# Designing an antibody Fv against a bacterial DUF4926 domain-containing protein

Target sequence: MKLLDVVALTEDLPESGLHRGQVGTIVEAYEPGVFEVEFSDLTGKAYAIETLNASQLMTLYHQPIGEKTLLV

Starting antibody: VH: QVQLQQSGDDLVKPGASVKLSCKASGYTFTKNRMDWIKQRPGQGLEWIGRILTKSGRTYYNEIFKGKATLTVDISSSTAYIQLSSLSSEDSAVYFCARQRPGRTYYDYWGQGTSVTVSS VL: DIQMTQSPASLSASVGETVTITCRTSGDIYTSLAWYQQKQGKSPQLLVYNINNLADGVPSRFSGSGSVTQYTLKISSLQPEDFGNYYCQHDFRTQTTFGGGTKVEIK

The predicted pose of the binder on its target:
Amino acid sequence: MKLLDVVALTEDLPESGLHRGQVGTIVEAYEPGVFEVEFSDLTGKAYAIETLNASQLMTLYHQPIGEKTLLV
Amino acid sequence: QVQLQQSGDDLVKPGASVKLSCKASGYTFTKNRMDWIKQRPGQGLEWIGRILTKSGRTYYNEIFKGKATLTVDISSSTAYIQLSSLSSEDSAVYFCARQRPGRTYYDYWGQGTSVTVSS
Amino acid sequence: DIQMTQSPASLSASVGETVTITCRTSGDIYTSLAWYQQKQGKSPQLLVYNINNLADGVPSRFSGSGSVTQYTLKISSLQPEDFGNYYCQHDFRTQTTFGGGTKVEIK
Repeated sequence: MKLLDVVALTEDLPESGLHRGQVGTIVEAYEPGVFEVEFSDLTGKAYAIETLNASQLMTLYHQPIGEKTLLV
Repeated sequence: QVQLQQSGDDLVKPGASVKLSCKASGYTFTKNRMDWIKQRPGQGLEWIGRILTKSGRTYYNEIFKGKATLTVDISSSTAYIQLSSLSSEDSAVYFCARQRPGRTYYDYWGQGTSVTVSS
Repeated sequence: DIQMTQSPASLSASVGETVTITCRTSGDIYTSLAWYQQKQGKSPQLLVYNINNLADGVPSRFSGSGSVTQYTLKISSLQPEDFGNYYCQHDFRTQTTFGGGTKVEIK
């Protein structure tokens, strides 16, 4: 997981009103496993930014995975 | 030992631009956020915007879009605000304030810079 | 955007009295509420963060409380050094807002 990766929330964030499955982009990396994630609407406008741990995020891929990956 | 040292006060003419600085010391500049807050004479506090100091990504209060531009110089650990097309409503004290990642409050403030717009 | 209404706009009290300042929000801000003190000619200083946590070095006569849309700063046994301006603040999503401020004057 690195800067500019597209990620999804793996859990609800009730204190922020965000939900599991919401998609964001990593816009800062502070420490190993600690990121700023910007959540944008379909027009590209940011509606939230959260400091999140890698365990709260799932990396999303634009192309099929596992077809070219030998190990996980 | 955290310090935010802001640039000296300015007297400027209407229609001009001004660039104010906020030099950070005593902490890792690129691992924190920096916000700017406006205070008109005898008035309350008004949030201008936030900059992520490593990437330079910015978030603005809608009313300051087009008025304020936030930037950083990582090599000097300095944040900047540029105010354009100055009018009397821009006469105020401008503060920089640090926000740690994952926090929603400001733990350290600069001393403020007074901008006076006069003819 | 979350609107914040701070009250009262000003108050006068004697040394030793207890005063209460209220901040109301137009929506749930969860735990992201802070209080600041600003003395004349100075920058604001953090008093309370996350509703009810005192910042380092803040006297225990200050306390914060509240939830959902109504929040309170209480100053027990007011001291001469407590006069000045007080502001509530929230940071929710990408927006930060301050309350209108409360001027506390000593009688």

Numbering runs sequentially along each chain, and antibody residues are labelled heavy or light. All structures and outcomes here come from computation rather than measurement.

## The site

The starting heavy chain lies against target strands that mix acidic and hydrophobic side chains. Heavy R33 and R57 form salt bridges with target E36 and E38, respectively, while heavy K54 and S55 hydrogen-bond to target E28. Heavy L52 and Y59 touch target I49, and CDR-H3 meets target Y30 and T51. The light chain covers the target's helical P14 to S16, the adjoining G17, and strand residues A48 and I49.

## Design 1: light R93F

Light R93F, in CDR-L3, is predicted to render the antibody neither more nor less potent at binding the target. The arginine hydrogen-bonds to the backbone of target S16 and G17 and touches A48, whereas phenylalanine makes no lasting contact. Light Y30 and F92 also lose some packing.

Meanwhile, heavy T53 and S55 gain hydrogen bonds to target E28 and V27, respectively, which may offset the losses. The starting antibody remains the current lead.

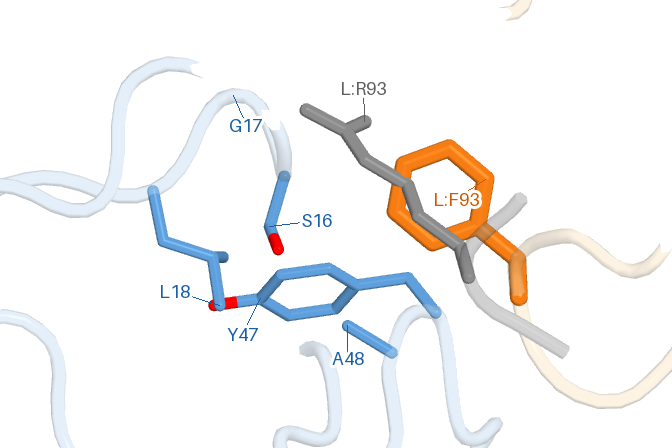
Light R93F is shown with target S16, G17, L18, Y47 and A48, with the old side chain in gray, the new one in orange and target residues in blue. Each close-up shows one of several predicted models, with close polar atoms joined by dashes; the text follows the consensus of the predictions, so the two can differ.

## Design 2: heavy L52V

According to the structural model, heavy L52V in CDR-H2 greatly decreases binding. The leucine rests against target I49, but the valine variant cannot be placed reliably on the target. Valine is also hydrophobic, yet shorter and branched closer to the backbone, so leucine's particular reach and shape probably matter. Leucine stays.

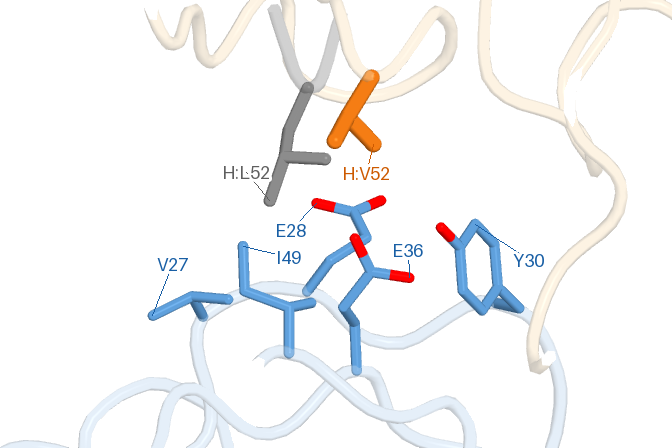
Heavy L52V is shown with target V27, E28, Y30, E36 and I49.

## Design 3: light Q95P

For this antibody, light Q95P in CDR-L3 is predicted to help binding. Neither residue holds a contact with the target, and the changes appear elsewhere. Heavy L52 gains contact with target V27, and light Y30 and F92 with target G17. Light R93 loses target A48, and light T94 loses target I49.

Proline restricts the backbone, so it may favor a loop shape that seats the antibody better. This design becomes the current lead.

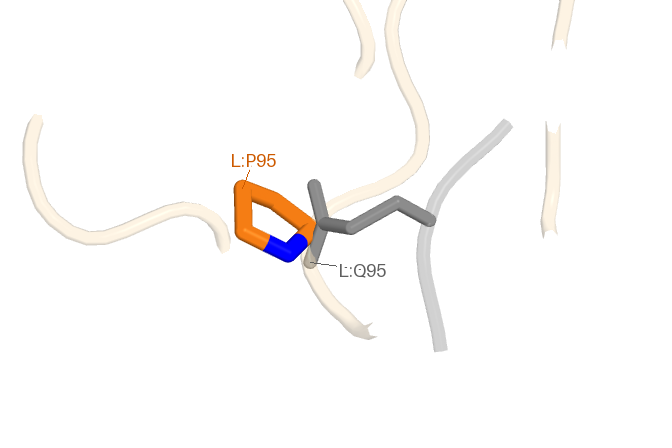
Light Q95P is shown, with no target residue near enough to draw.

## Design 4: heavy P101G

The heavy P101G variant shows reduced predicted binding. This CDR-H3 proline lies against target Y30 and T51, which glycine only grazes. Removing the ring takes away a nonpolar surface suited to an aromatic neighbor and also loosens the backbone. Either could explain the loss, and the replacement is dropped.

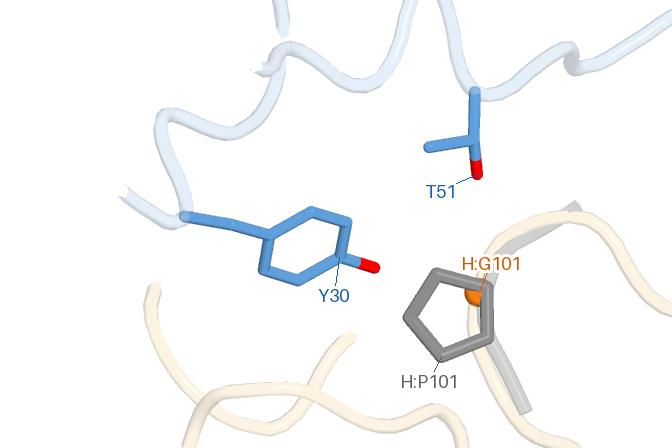
Heavy P101G is shown with target Y30 and T51.

## Design 5: light T96A

Light T96A, in CDR-L3, leaves the antibody about equally potent in predicted binding. Neither threonine nor alanine engages the target consistently, which suggests that the interface has little use for threonine's hydroxyl or extra bulk. The current lead is unchanged.

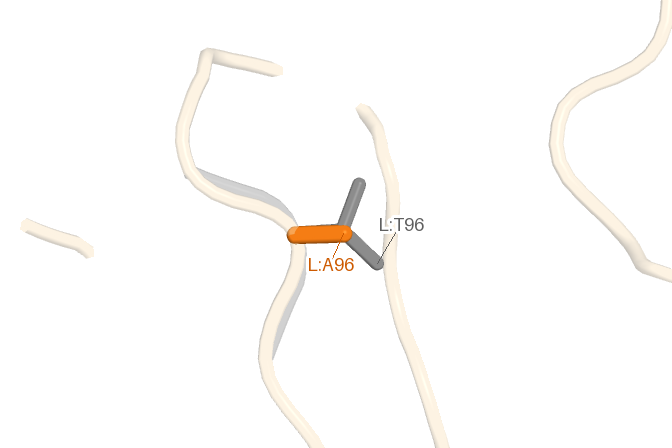
Light T96A is shown, with no target residue within drawing range.

## Design 6: heavy K31W

According to the model, heavy K31W in CDR-H1 decreases binding. Lysine touches target Y30, and tryptophan touches both Y30 and E31, so the broader contact brings no benefit. One plausible reason is that a flexible, positive side chain suits the neighborhood of acidic target E31 better than a bulky neutral ring. Lysine is retained.

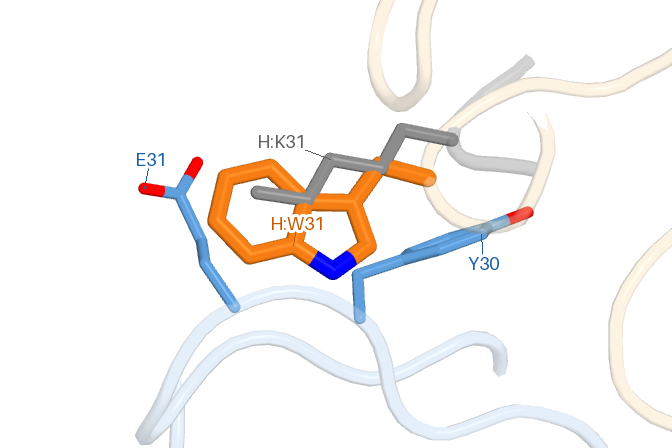
Heavy K31W is shown with target Y30 and E31.

## Design 7: light Y30R

Light Y30R, in CDR-L1, is expected to help binding. The tyrosine lies against target P14, E15 and G17. Arginine keeps the E15 contact, gives up G17 and hydrogen-bonds to the backbone of P14.

That bond may account for the gain, perhaps aided by positive charge near target E15, although no salt bridge appears. The current lead now carries light Q95P and Y30R.

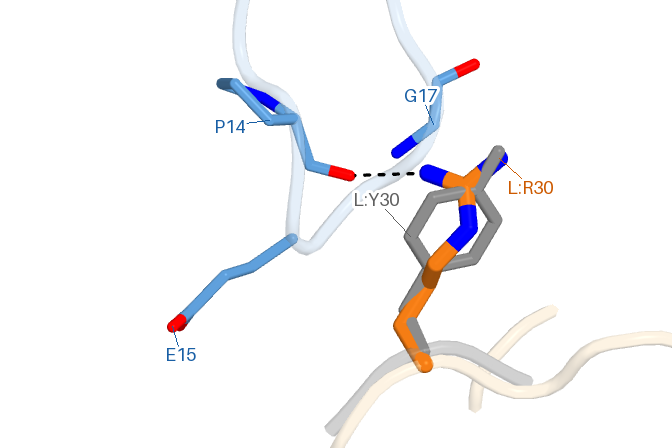
Light Y30R is shown with target P14, E15 and G17.

## Design 8: heavy K54G

The heavy K54G variant shows essentially unchanged binding in the prediction. This CDR-H2 lysine touches target E28, bonds to it through its own backbone, and hydrogen-bonds to the backbone of target A29. Glycine retains only a faint contact with E28.

A new hydrogen bond from heavy K31 to the backbone of target Y30 may compensate. The replacement is not carried forward.

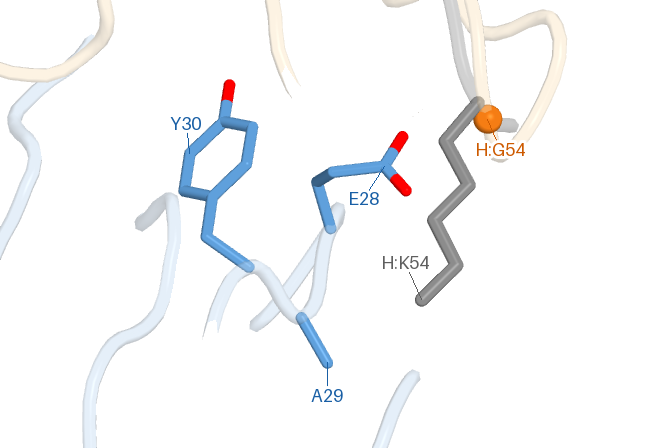
Heavy K54G is shown with target E28, A29 and Y30.

## Design 9: heavy Y59R

Heavy Y59R, in CDR-H2, is predicted to render the antibody far less potent at binding. Tyrosine hydrogen-bonds to target E38 and lies against E38, A46 and I49. The arginine variant has no dependable binding position, so its contacts are unknown.

Although arginine could in principle pair with a glutamate, this spot seems to need an aromatic ring for the nonpolar surface together with a polar tip. Tyrosine stays.

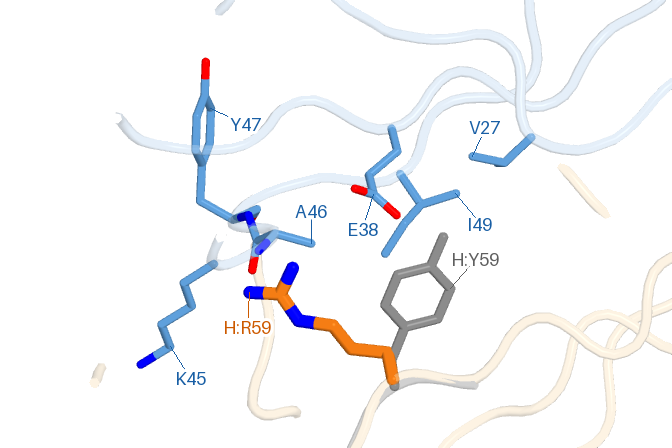
Heavy Y59R is laid onto the earlier design's pose, with target V27, E38, K45, A46, Y47 and I49.

## Design 10: heavy R57Y

According to the structural model, heavy R57Y in CDR-H2 leaves binding about the same. Arginine touches target V27 and forms a salt bridge with E38. Tyrosine loses the bridge but keeps V27 and reaches target L4. Added hydrophobic contact may balance the lost charge pair. The current lead keeps arginine.

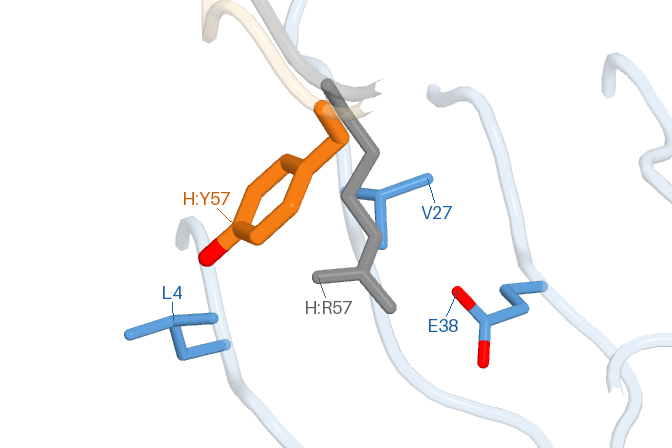
Heavy R57Y is shown with target L4, V27 and E38.

## Design 11: light T94I

For this antibody, light T94I in CDR-L3 helps predicted binding. In the current lead, threonine touches target Y47, and their backbones share a hydrogen bond. Isoleucine preserves both interactions and extends the packing to target A46, A48 and I49.

Both side chains branch near the backbone, but isoleucine is larger and nonpolar. It probably covers this hydrophobic stretch better without upsetting the backbone pairing. It joins light Q95P and Y30R in the current lead.

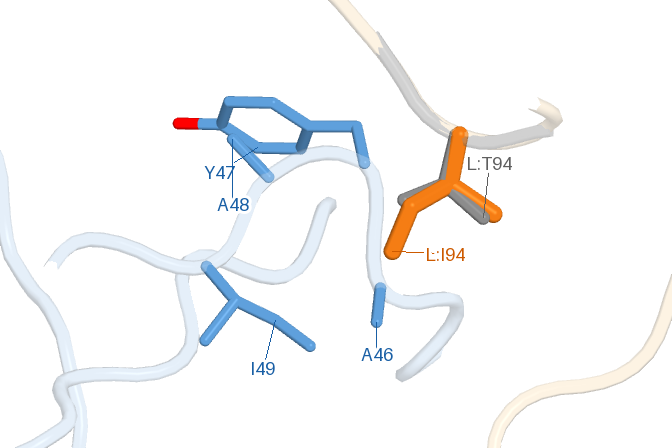
Light T94I is shown with target A46, Y47, A48 and I49.

## Design 12: heavy G102P

The heavy G102P variant shows about the same computed binding. This CDR-H3 glycine hydrogen-bonds to target T51 through its backbone. Proline, which has no backbone NH, rests against T51 instead. Packing appears to substitute for the bond without a net gain, and glycine is kept.

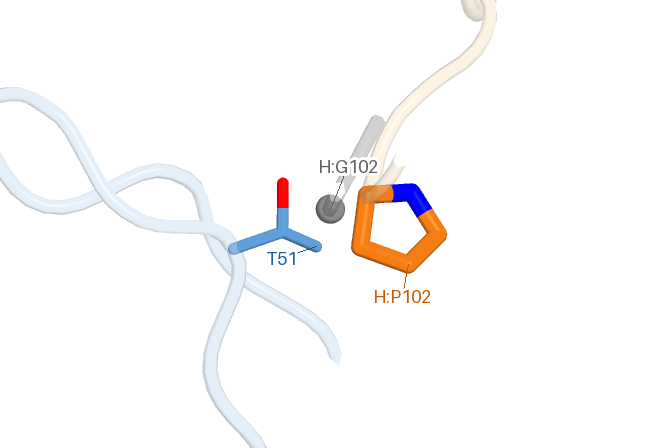
Heavy G102P is shown with target T51.

## Design 13: heavy L52Y

Heavy L52Y is predicted to make the antibody much less potent at binding. In the current lead, leucine touches target V27 and E28. Tyrosine keeps E28, loses V27 and reaches E36 and I49. Heavy T53 also gains a backbone hydrogen bond to target E28, and light R93 touches target A48.

These contacts alone do not explain so large a loss. As with valine, shape may be the problem, here with a larger ring that fits awkwardly among the target's glutamates. The replacement is dropped.

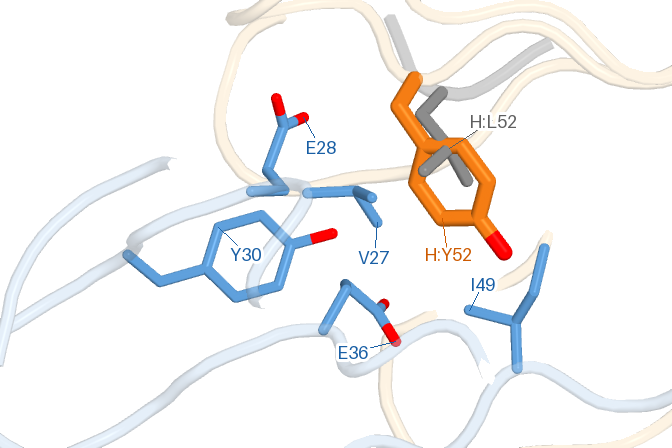
Heavy L52Y is shown with target V27, E28, Y30, E36 and I49.

## Design 14: heavy L52K

According to the model, heavy L52K sharply decreases binding. Where leucine sits against target V27 and E28, the lysine variant yields no trustworthy arrangement of the complex, despite the acidic residues nearby. Together with valine and tyrosine, this suggests a need for a nonpolar side chain of leucine's size and shape. The current lead stands.

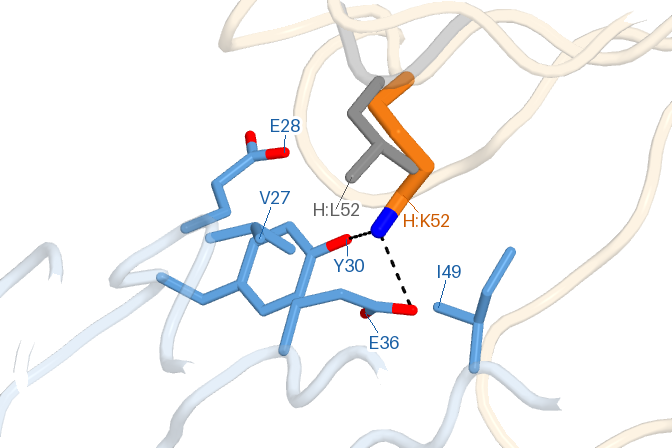
Heavy L52K is shown with target V27, E28, Y30, E36 and I49.

## Design 15: light F92W

Light F92W, in CDR-L3, is predicted to hinder binding. Phenylalanine lies against target S16 and G17, and tryptophan keeps both while adding E15. The contacts give no clear cause, although the larger ring may fit less comfortably at the end of the helix. Phenylalanine is retained.

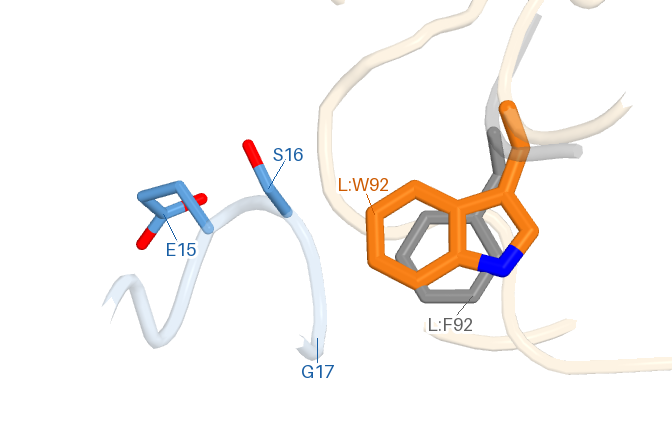
Light F92W is shown with target E15, S16 and G17.

## The final design

The best design overall is design 11, which combines light Y30R, T94I and Q95P with the original heavy chain. Its predicted binding is far better than the starting antibody's, and its interface is modelled with confidence.

Final sequence: VH: QVQLQQSGDDLVKPGASVKLSCKASGYTFTKNRMDWIKQRPGQGLEWIGRILTKSGRTYYNEIFKGKATLTVDISSSTAYIQLSSLSSEDSAVYFCARQRPGRTYYDYWGQGTSVTVSS VL: DIQMTQSPASLSASVGETVTITCRTSGDIRTSLAWYQQKQGKSPQLLVYNINNLADGVPSRFSGSGSVTQYTLKISSLQPEDFGNYYCQHDFRIPTTFGGGTKVEIK

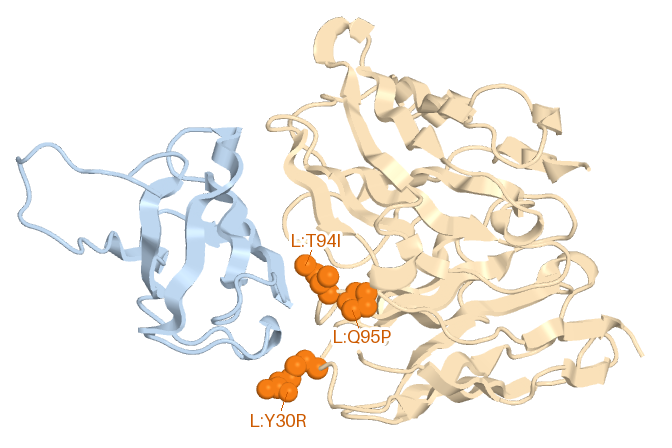
The whole final complex is shown with the target in pale blue, the antibody in pale orange and the side chains of light R30, I94 and P95 as orange spheres.

## What this target wants from a binder

On the target's strands, the predictions favor well-fitted hydrophobic side chains: leucine at heavy 52, tyrosine at heavy 59 and proline at heavy 101. Polar partners surround them. In the final model, heavy K31, R33 and R57 form salt bridges with target E31, E36 and E38, respectively, and heavy S55 hydrogen-bonds to target E28. Heavy 33 and 55 are untested, while heavy 54, 57 and 102 each tolerate the replacement tried.

In the light chain, the predictions favor arginine at 30 to bond with the target helix, phenylalanine at 92, and isoleucine at 94 against target A46 to I49. Proline at light 95 appears to help indirectly.

They disfavor changing the size or polarity of heavy L52, putting arginine at heavy 59, removing the ring at heavy 101, and placing tryptophan at heavy 31 or light 92. Neither extra contact nor positive charge is enough to improve predicted binding on this acidic surface; the side chain also has to fit.